# Fitting a helical minibinder to toxin CcdB

How does a binder cover a greasy surface that has charged groups right beside it? That was the problem at this site on toxin CcdB, from an unclassified Endozoicomonas. Leucine, isoleucine and phenylalanine side chains invited burial, while a neighbouring aspartate and arginine needed either water or a polar partner.

The target sequence: MSQFDVCLNTADNADKYPYIVVLQSSLIQFDDQSVVAPLSRSNRYKKALQVCPQTVVDDEEWMLVIPQLAAIPNHFIGKKVASMQEQRSNIISAIDRLFTGIG

The starting minibinder, 88 residues long: SVAVSNLIKALVVIIVLIYAKINKNPEDLIKAAKELLKLMKAAVKPGGEIDEGKMKDLADYLKKIFGDDKGERIAKFVHSQLWNLLNN

Co-folded model of the target and the binder:
């Protein structure tokens, strides 16, 4: 499990959010939890590169819903199916802007 | 509480992600994560109230690593998130 991995969600909300993206670096370890954010197919974030970066999983477009980031138990983080590493700069900028207003 | 602990972990990861924009040294990132975790845990009293003195210590640390303006903005954000959770 590496930062910006797109993984299957195995938690109870997987029907709504089938994929999660790991935001936590391997350099930062909590007991048995990691910080993730879900992917959504909602297109209400048309300005996605500023707020919700996009990726393609299974030939479909998905939006990273940064406002819904949370720490979850590691055992809910399933198999890696893609990576958002190429979006690293966009993801960090979106987090910075959302949480600090400076961006 | 579990909810407070989870919020603190999420906030630490967020802040270290932002810090990684300006500091590429892995040892510095690890040190920041450990210090932030310690300072945020100390800022919530056992009874579930915010310790304002400890919040000032957190704000001072954030100003040290981000500068006065950005550090203060992040500190206010952390305070708001903890206050909202503890009072809702």
């Amino acid at each position: 499990m590496s930062q910006f991995d797109v993984c299957l969600n195995t938690a109870d909300n997987a029907d709504k959010y089938p994929y999660i993206v790991v935001l936590q670096s391997s350099l930062i370890q909590f007991d048995d939890q990691s910080v993730v954010a879900p992917l959504s197919r909602s297109n209400r974030y048309k300005k996605a590169l500023q707020v919700c970066p996009q990726t393609v999983v299974d030939d479909e477009e998905w939006m990273l819903v940064i406002p819904q980031l949370a720490a979850i138990p590691n055992h809910f983080i399933g198999k890696k199916v893609a990576s958002m590493q190429e979006q690293r700069s966009n993801i960090i900028s979106a987090i910075d802007r959302l949480f600090t207003g400076i961006g | 509480s579990v909810a407070v602990s989870n919020l603190i972990k999420a906030l630490v990861v967020i802040i270290v992600l932002i810090y990684a924009k300006i500091n590429k040294n892995p040892e510095d990132l690890i040190k920041a994560a450990k210090e932030l975790l310690k300072l945020m845990k100390a800022a919530v009293k056992p009874g579930g109230e915010i310790d304002e003195g400890k919040m000032k210590d957190l704000a001072d640390y954030l100003k040290k690593i981000f500068g006065d303006d950005k550090g203060e903005r992040i500190a206010k954000f952390v305070h708001s998130q903890l206050w909202n959770l503890l009072n809702n």

All structures here were predicted and all binding outcomes judged from them, so both were computed rather than measured. Each variant in this ranked series made one change to the template, meaning the best design up to that point.

## 1. V13L

Consider V13L, in the binder's first helix, where valine lay against the target's Q24, F30 and V35. Relative to the template, predicted affinity was neither raised nor lowered. Leucine exchanged F30 for target L23, and contacts elsewhere came and went. Gains and losses may have cancelled, and valine stayed.

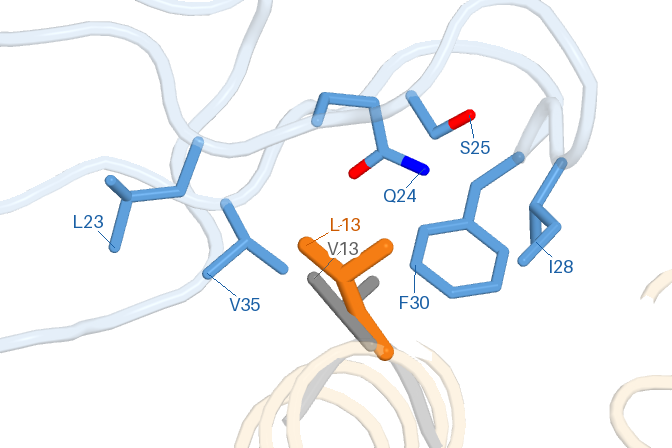
V13L beside target L23, Q24, F30 and V35, with the old side chain gray, the new one orange and target residues blue. Only one of the repeated predictions is pictured each time, with dashes for its possible hydrogen bonds; the text counts only contacts that most of the models share.

## 2. K9M

One turn earlier, binder K9 rested on target F30 and hydrogen-bonded to Q33. With K9M, computed affinity stayed put. Methionine still met F30, but both this position and binder N6 lost their bonds to Q33. Those bonds perhaps added little, as often happens where water competes.

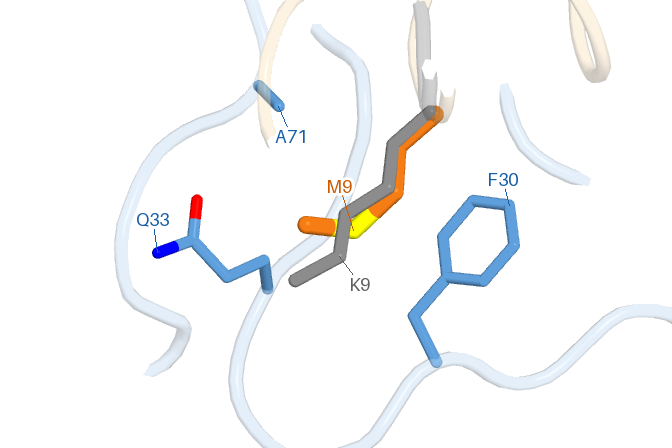
K9M near target F30, Q33 and A71.

## 3. G53E

G53, in the binder's third helix, had no consistent contact with the target. With G53E in place, the binder was predicted to bind about as well as before. Glutamate found no lasting partner either, presumably lying too far from the interface to matter.

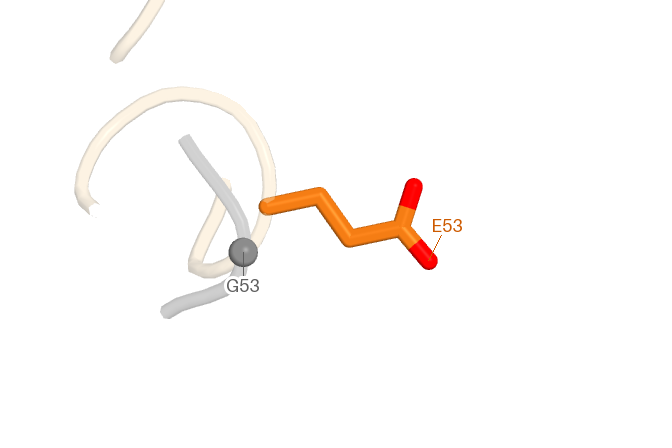
G53E, with no target residue near enough to be drawn.

## 4. P26L

Next came P26L, in the binder's second helix, where proline only grazed L27 on a target loop. Modelled binding was essentially unaffected. Leucine settled against L27, and binder N6 reached target A71, but the extra contact apparently bought little. The starting design remained the template.

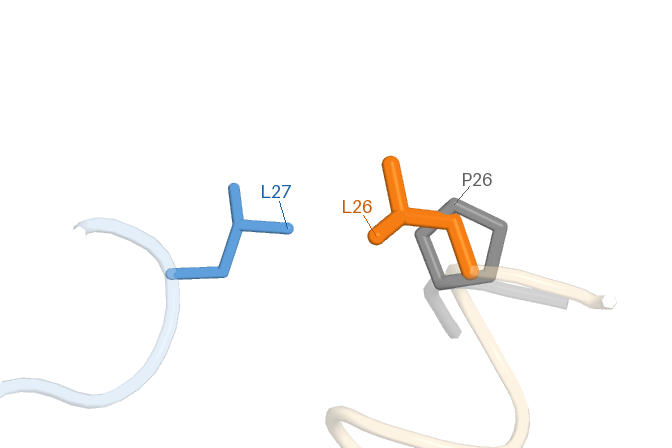
P26L beside target L27.

## 5. K21R

In the first helix, binder K21 leaned on target I92 and formed a salt bridge with D96. Variant K21R showed a predicted gain in affinity and became the template. Arginine kept both interactions, touched target S93 and hydrogen-bonded to the backbone of target G103. Its broad guanidinium group can engage several partners at once, which may explain its advantage over a lysine of equal charge.

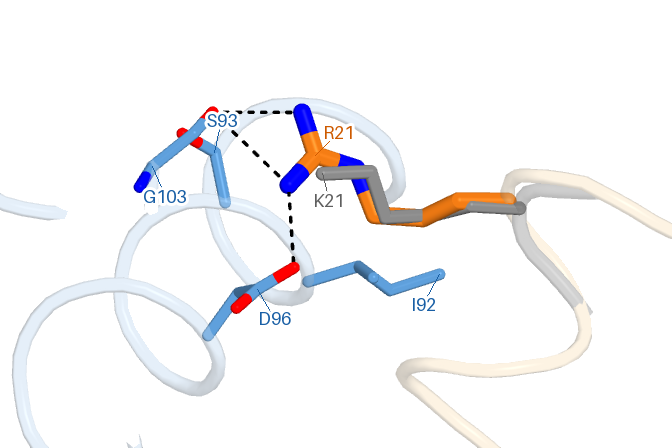
K21R among target I92, S93, D96 and G103.

## 6. A10L

Consider A10L, where the first helix's alanine lightly brushed target V35 and L69. Relative to the template, predicted affinity was lowered. Leucine pressed against both residues, but binder N6 and K9 lost their hydrogen bonds to target Q33, and binder L17 left target I92. The added bulk probably disturbed the seating of the helix, and the change was dropped.

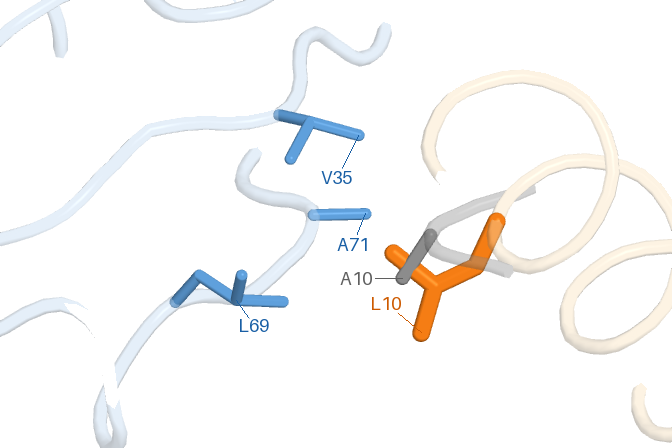
A10L facing target V35, L69 and A71.

## 7. V13A

V13A trimmed the binder valine that met target Q24, F30 and V35. With this change, expected affinity held steady. Alanine retained only V35. Binder A10, V12 and I15 gained contacts while R21, R73 and I74 each lost some, so redistributed packing may have made up for the smaller side chain. The template kept valine.

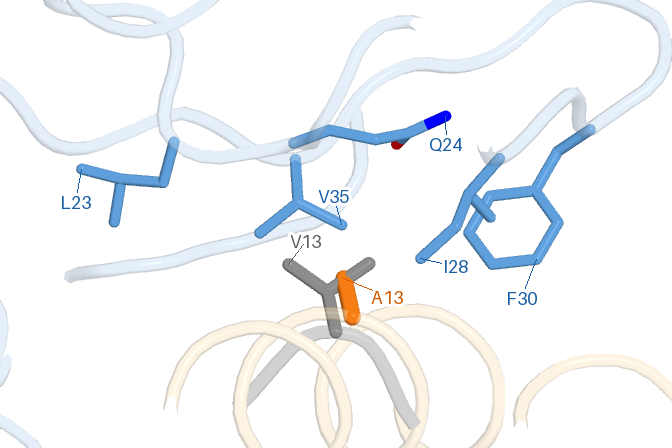
V13A near target Q24, F30 and V35.

## 8. V16M

V16, in the binder's first helix, sat against the target loop residue I28. With V16M in place, the binder was predicted to bind far better, and the change joined K21R in the template.

Methionine had the same partner, I28. Elsewhere, binder N6, A10 and V13 gained contacts with target A71, V35 and L23, respectively, while binder L17, R21 and R73 shed some packing. The longer, flexible side chain may have let the helix settle differently, though the contacts alone did not explain so large an effect.

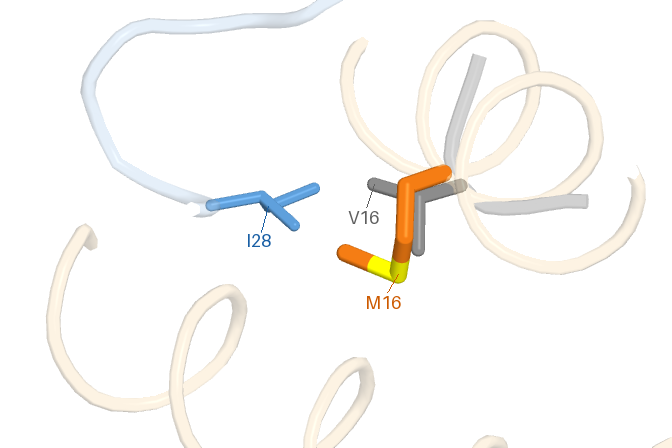
V16M beside target I28.

## 9. A20S

Here A20S was examined, at a first-helix alanine that just reached target R88. Predicted binding was diminished, even though serine formed a hydrogen bond to R88. A hydroxyl must give up water to enter an interface, and serine favors helices less than alanine does. Either cost might have outweighed the new bond.

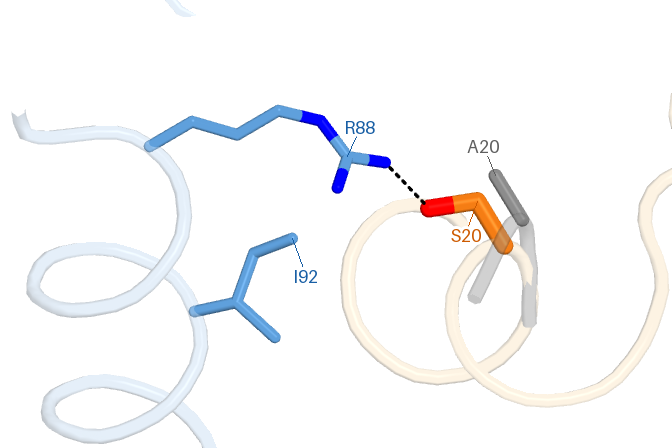
A20S near target R88 and I92.

## 10. A20I

The same binder alanine, with its glancing contact to target R88, was next replaced by isoleucine. Variant A20I showed a large loss in predicted affinity. Despite its size, isoleucine only skimmed target R88 and I92. Taken with serine, this suggested a preference for a small, helix-favoring residue, and alanine stayed.

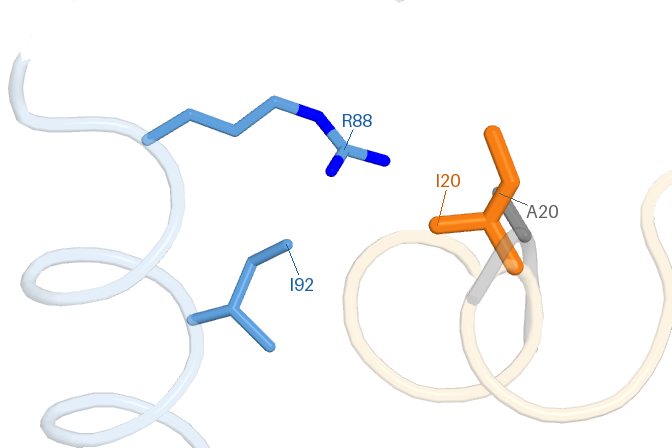
A20I near target R88 and I92.

## 11. I14G

Consider I14G, which removed a first-helix side chain nestled against target L69, I95 and F99. Relative to the template, predicted affinity was raised greatly, and the change was carried forward.

Glycine scarcely touched those three residues. However, binder K9 now met target A71, A10 met A70, and L11 met F99, although binder I18 lost target I92. Glycine usually destabilizes a helix, so why the gain? Isoleucine may have acted as a wedge, whose removal let its neighbours lie closer to the target.

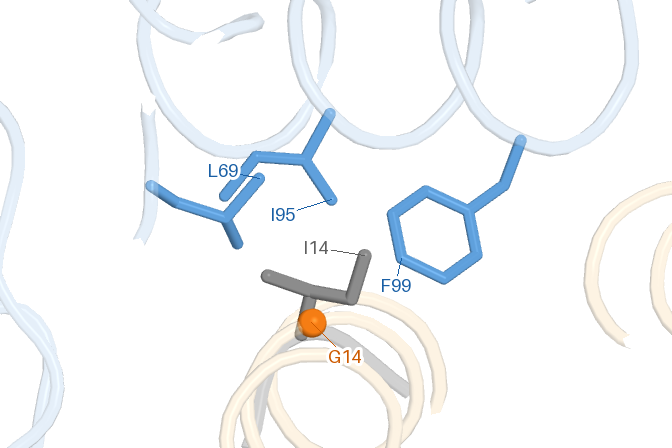
I14G facing target L69, I95 and F99.

## 12. V13F

In this template, binder V13 touched target L23, Q24, F30 and V35. With V13F, computed affinity decreased sharply. The ring kept all those partners and added target S25, but binder N6 lost target A71, and binder L17 lost target F4 and I92. Since alanine and leucine had been tolerated in earlier templates, phenylalanine probably exceeded the available room and levered the helix away.

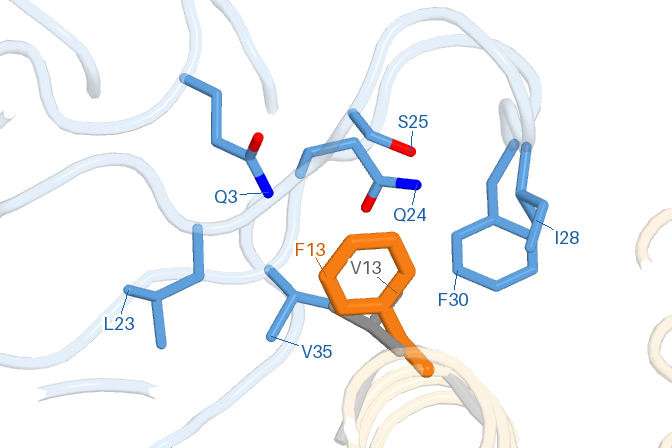
V13F among target L23, Q24, S25, F30 and V35.

## 13. K9L

Binder K9 now lay across target F30 and A71 while hydrogen-bonding to Q33. With K9L in place, the binder was expected to bind much the same. Leucine touched all three without the hydrogen bond, and binder L37 lost target F30. As with methionine, a nonpolar chain seemed an adequate substitute, but the template kept lysine.

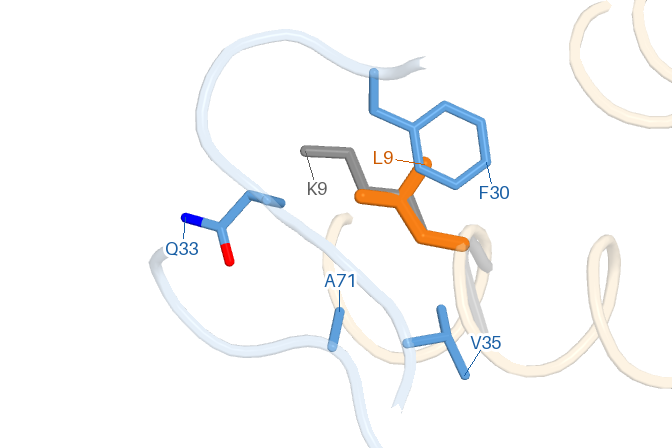
K9L near target F30, Q33 and A71.

## 14. A10L

Here A10L was examined again, in a template now carrying M16 and G14, where the alanine rested on target L69 and A70. Modelled binding was diminished. Leucine met target V35 and L69 but not A70, and binder K9 lost target A71. A penalty in both templates suggested that space at this position was limited.

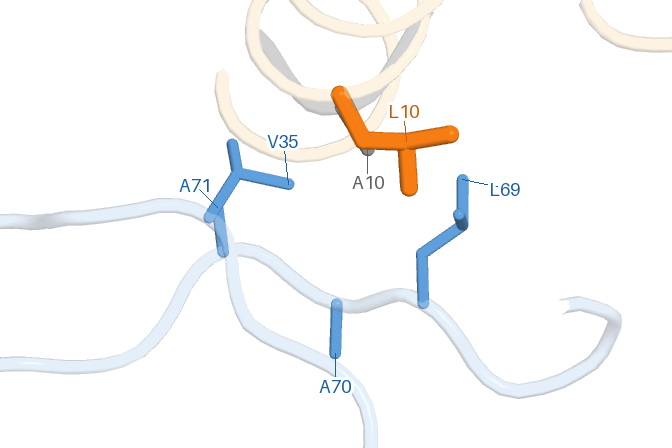
A10L facing target V35, L69, A70 and A71.

## 15. L29F

In the binder's second helix, L29 lay against target L27. Variant L29F showed no appreciable change in predicted affinity. Phenylalanine spread across target S25, L27 and I28, while binder P26 lost its contact with L27. Wider coverage of this loop apparently offered no net benefit, and leucine stayed.

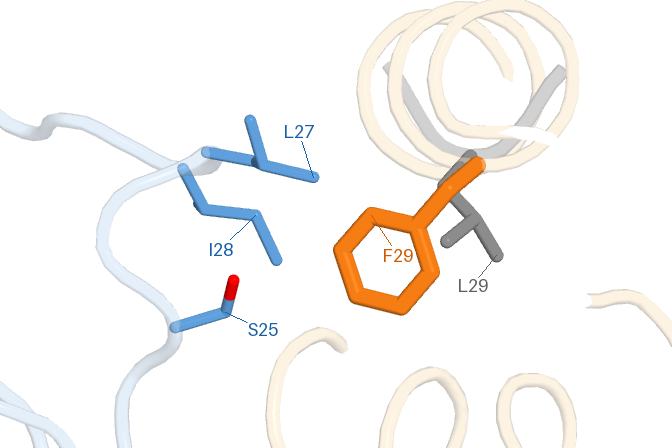
L29F beside target S25, L27 and I28.

## 16. L17D

Consider L17D, which put a charge where a first-helix leucine touched target F4, I92 and I95. Relative to the template, predicted affinity neither rose nor fell. Aspartate kept only I95 of those partners and hydrogen-bonded to target Q3. That polar partner may have offset the lost hydrophobic packing. The change was not retained.

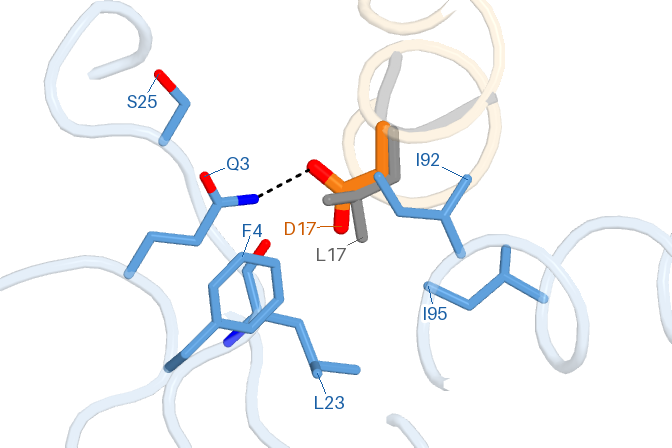
L17D among target Q3, F4, I92 and I95.

## 17. I30K

Binder I30, in the second helix, also leaned on target L27. With I30K, expected affinity stayed where it was, as did the template. Lysine preserved the contact, probably using its hydrocarbon stem while leaving the charged tip in water.

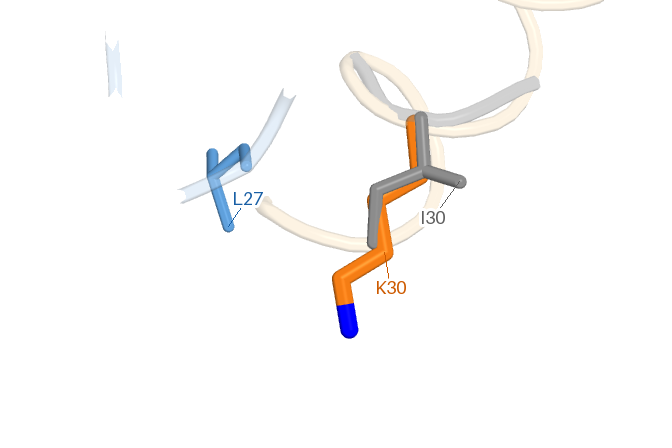
I30K beside target L27.

## 18. R73K

In the binder's fourth helix, R73 touched target T100 and I102 and hydrogen-bonded to the T100 backbone. With R73K in place, the binder was predicted to bind about equally well. Lysine kept the packing but lost the bond, which suggested that the bond contributed little. Arginine stayed.

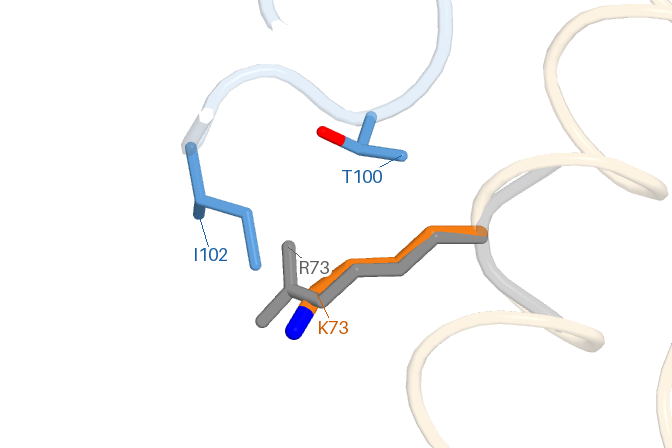
R73K near target T100 and I102.

## What the predictions favored

The best design combined K21R, V16M and I14G. It was predicted to bind far better than the start, with a confidently modelled interface.

Its sequence: SVAVSNLIKALVVGIMLIYARINKNPEDLIKAAKELLKLMKAAVKPGGEIDEGKMKDLADYLKKIFGDDKGERIAKFVHSQLWNLLNN

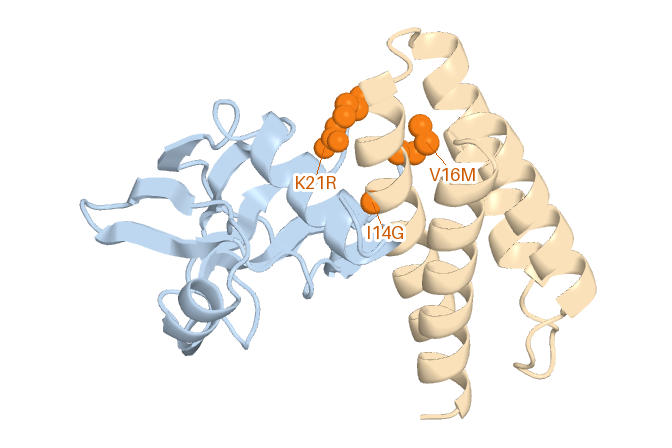
The whole final complex, with the target pale blue, the binder pale orange and the side chains that differ from the start as orange spheres.

The binder's first helix carried most of the interface. On one flank, the second helix covered target L27, I28 and F30. On the other, binder K70 paired with target D96, while binder I74 and F77 lay on target F99. Those three binder residues were never varied, so their importance remained untested.

Along the first helix, the predictions favored flexible methionine at position 16 against target I28, and arginine at 21 beside target D96. They favored small residues where the helix seemed to approach closely: glycine at 14, opposite target L69, I95 and F99, and alanine at 10 and 20. Position 13 accepted small or medium aliphatic side chains, while binder positions 9, 17, 26, 29, 30 and 73 tolerated the alternatives tried without benefiting.

The predictions argued against leucine at 10, phenylalanine at 13, isoleucine at 14, and serine or isoleucine at 20. Several of these made more local contact than the favored residue did. What this target appeared to want was a closely seated helix, with longer side chains only where there was room for them.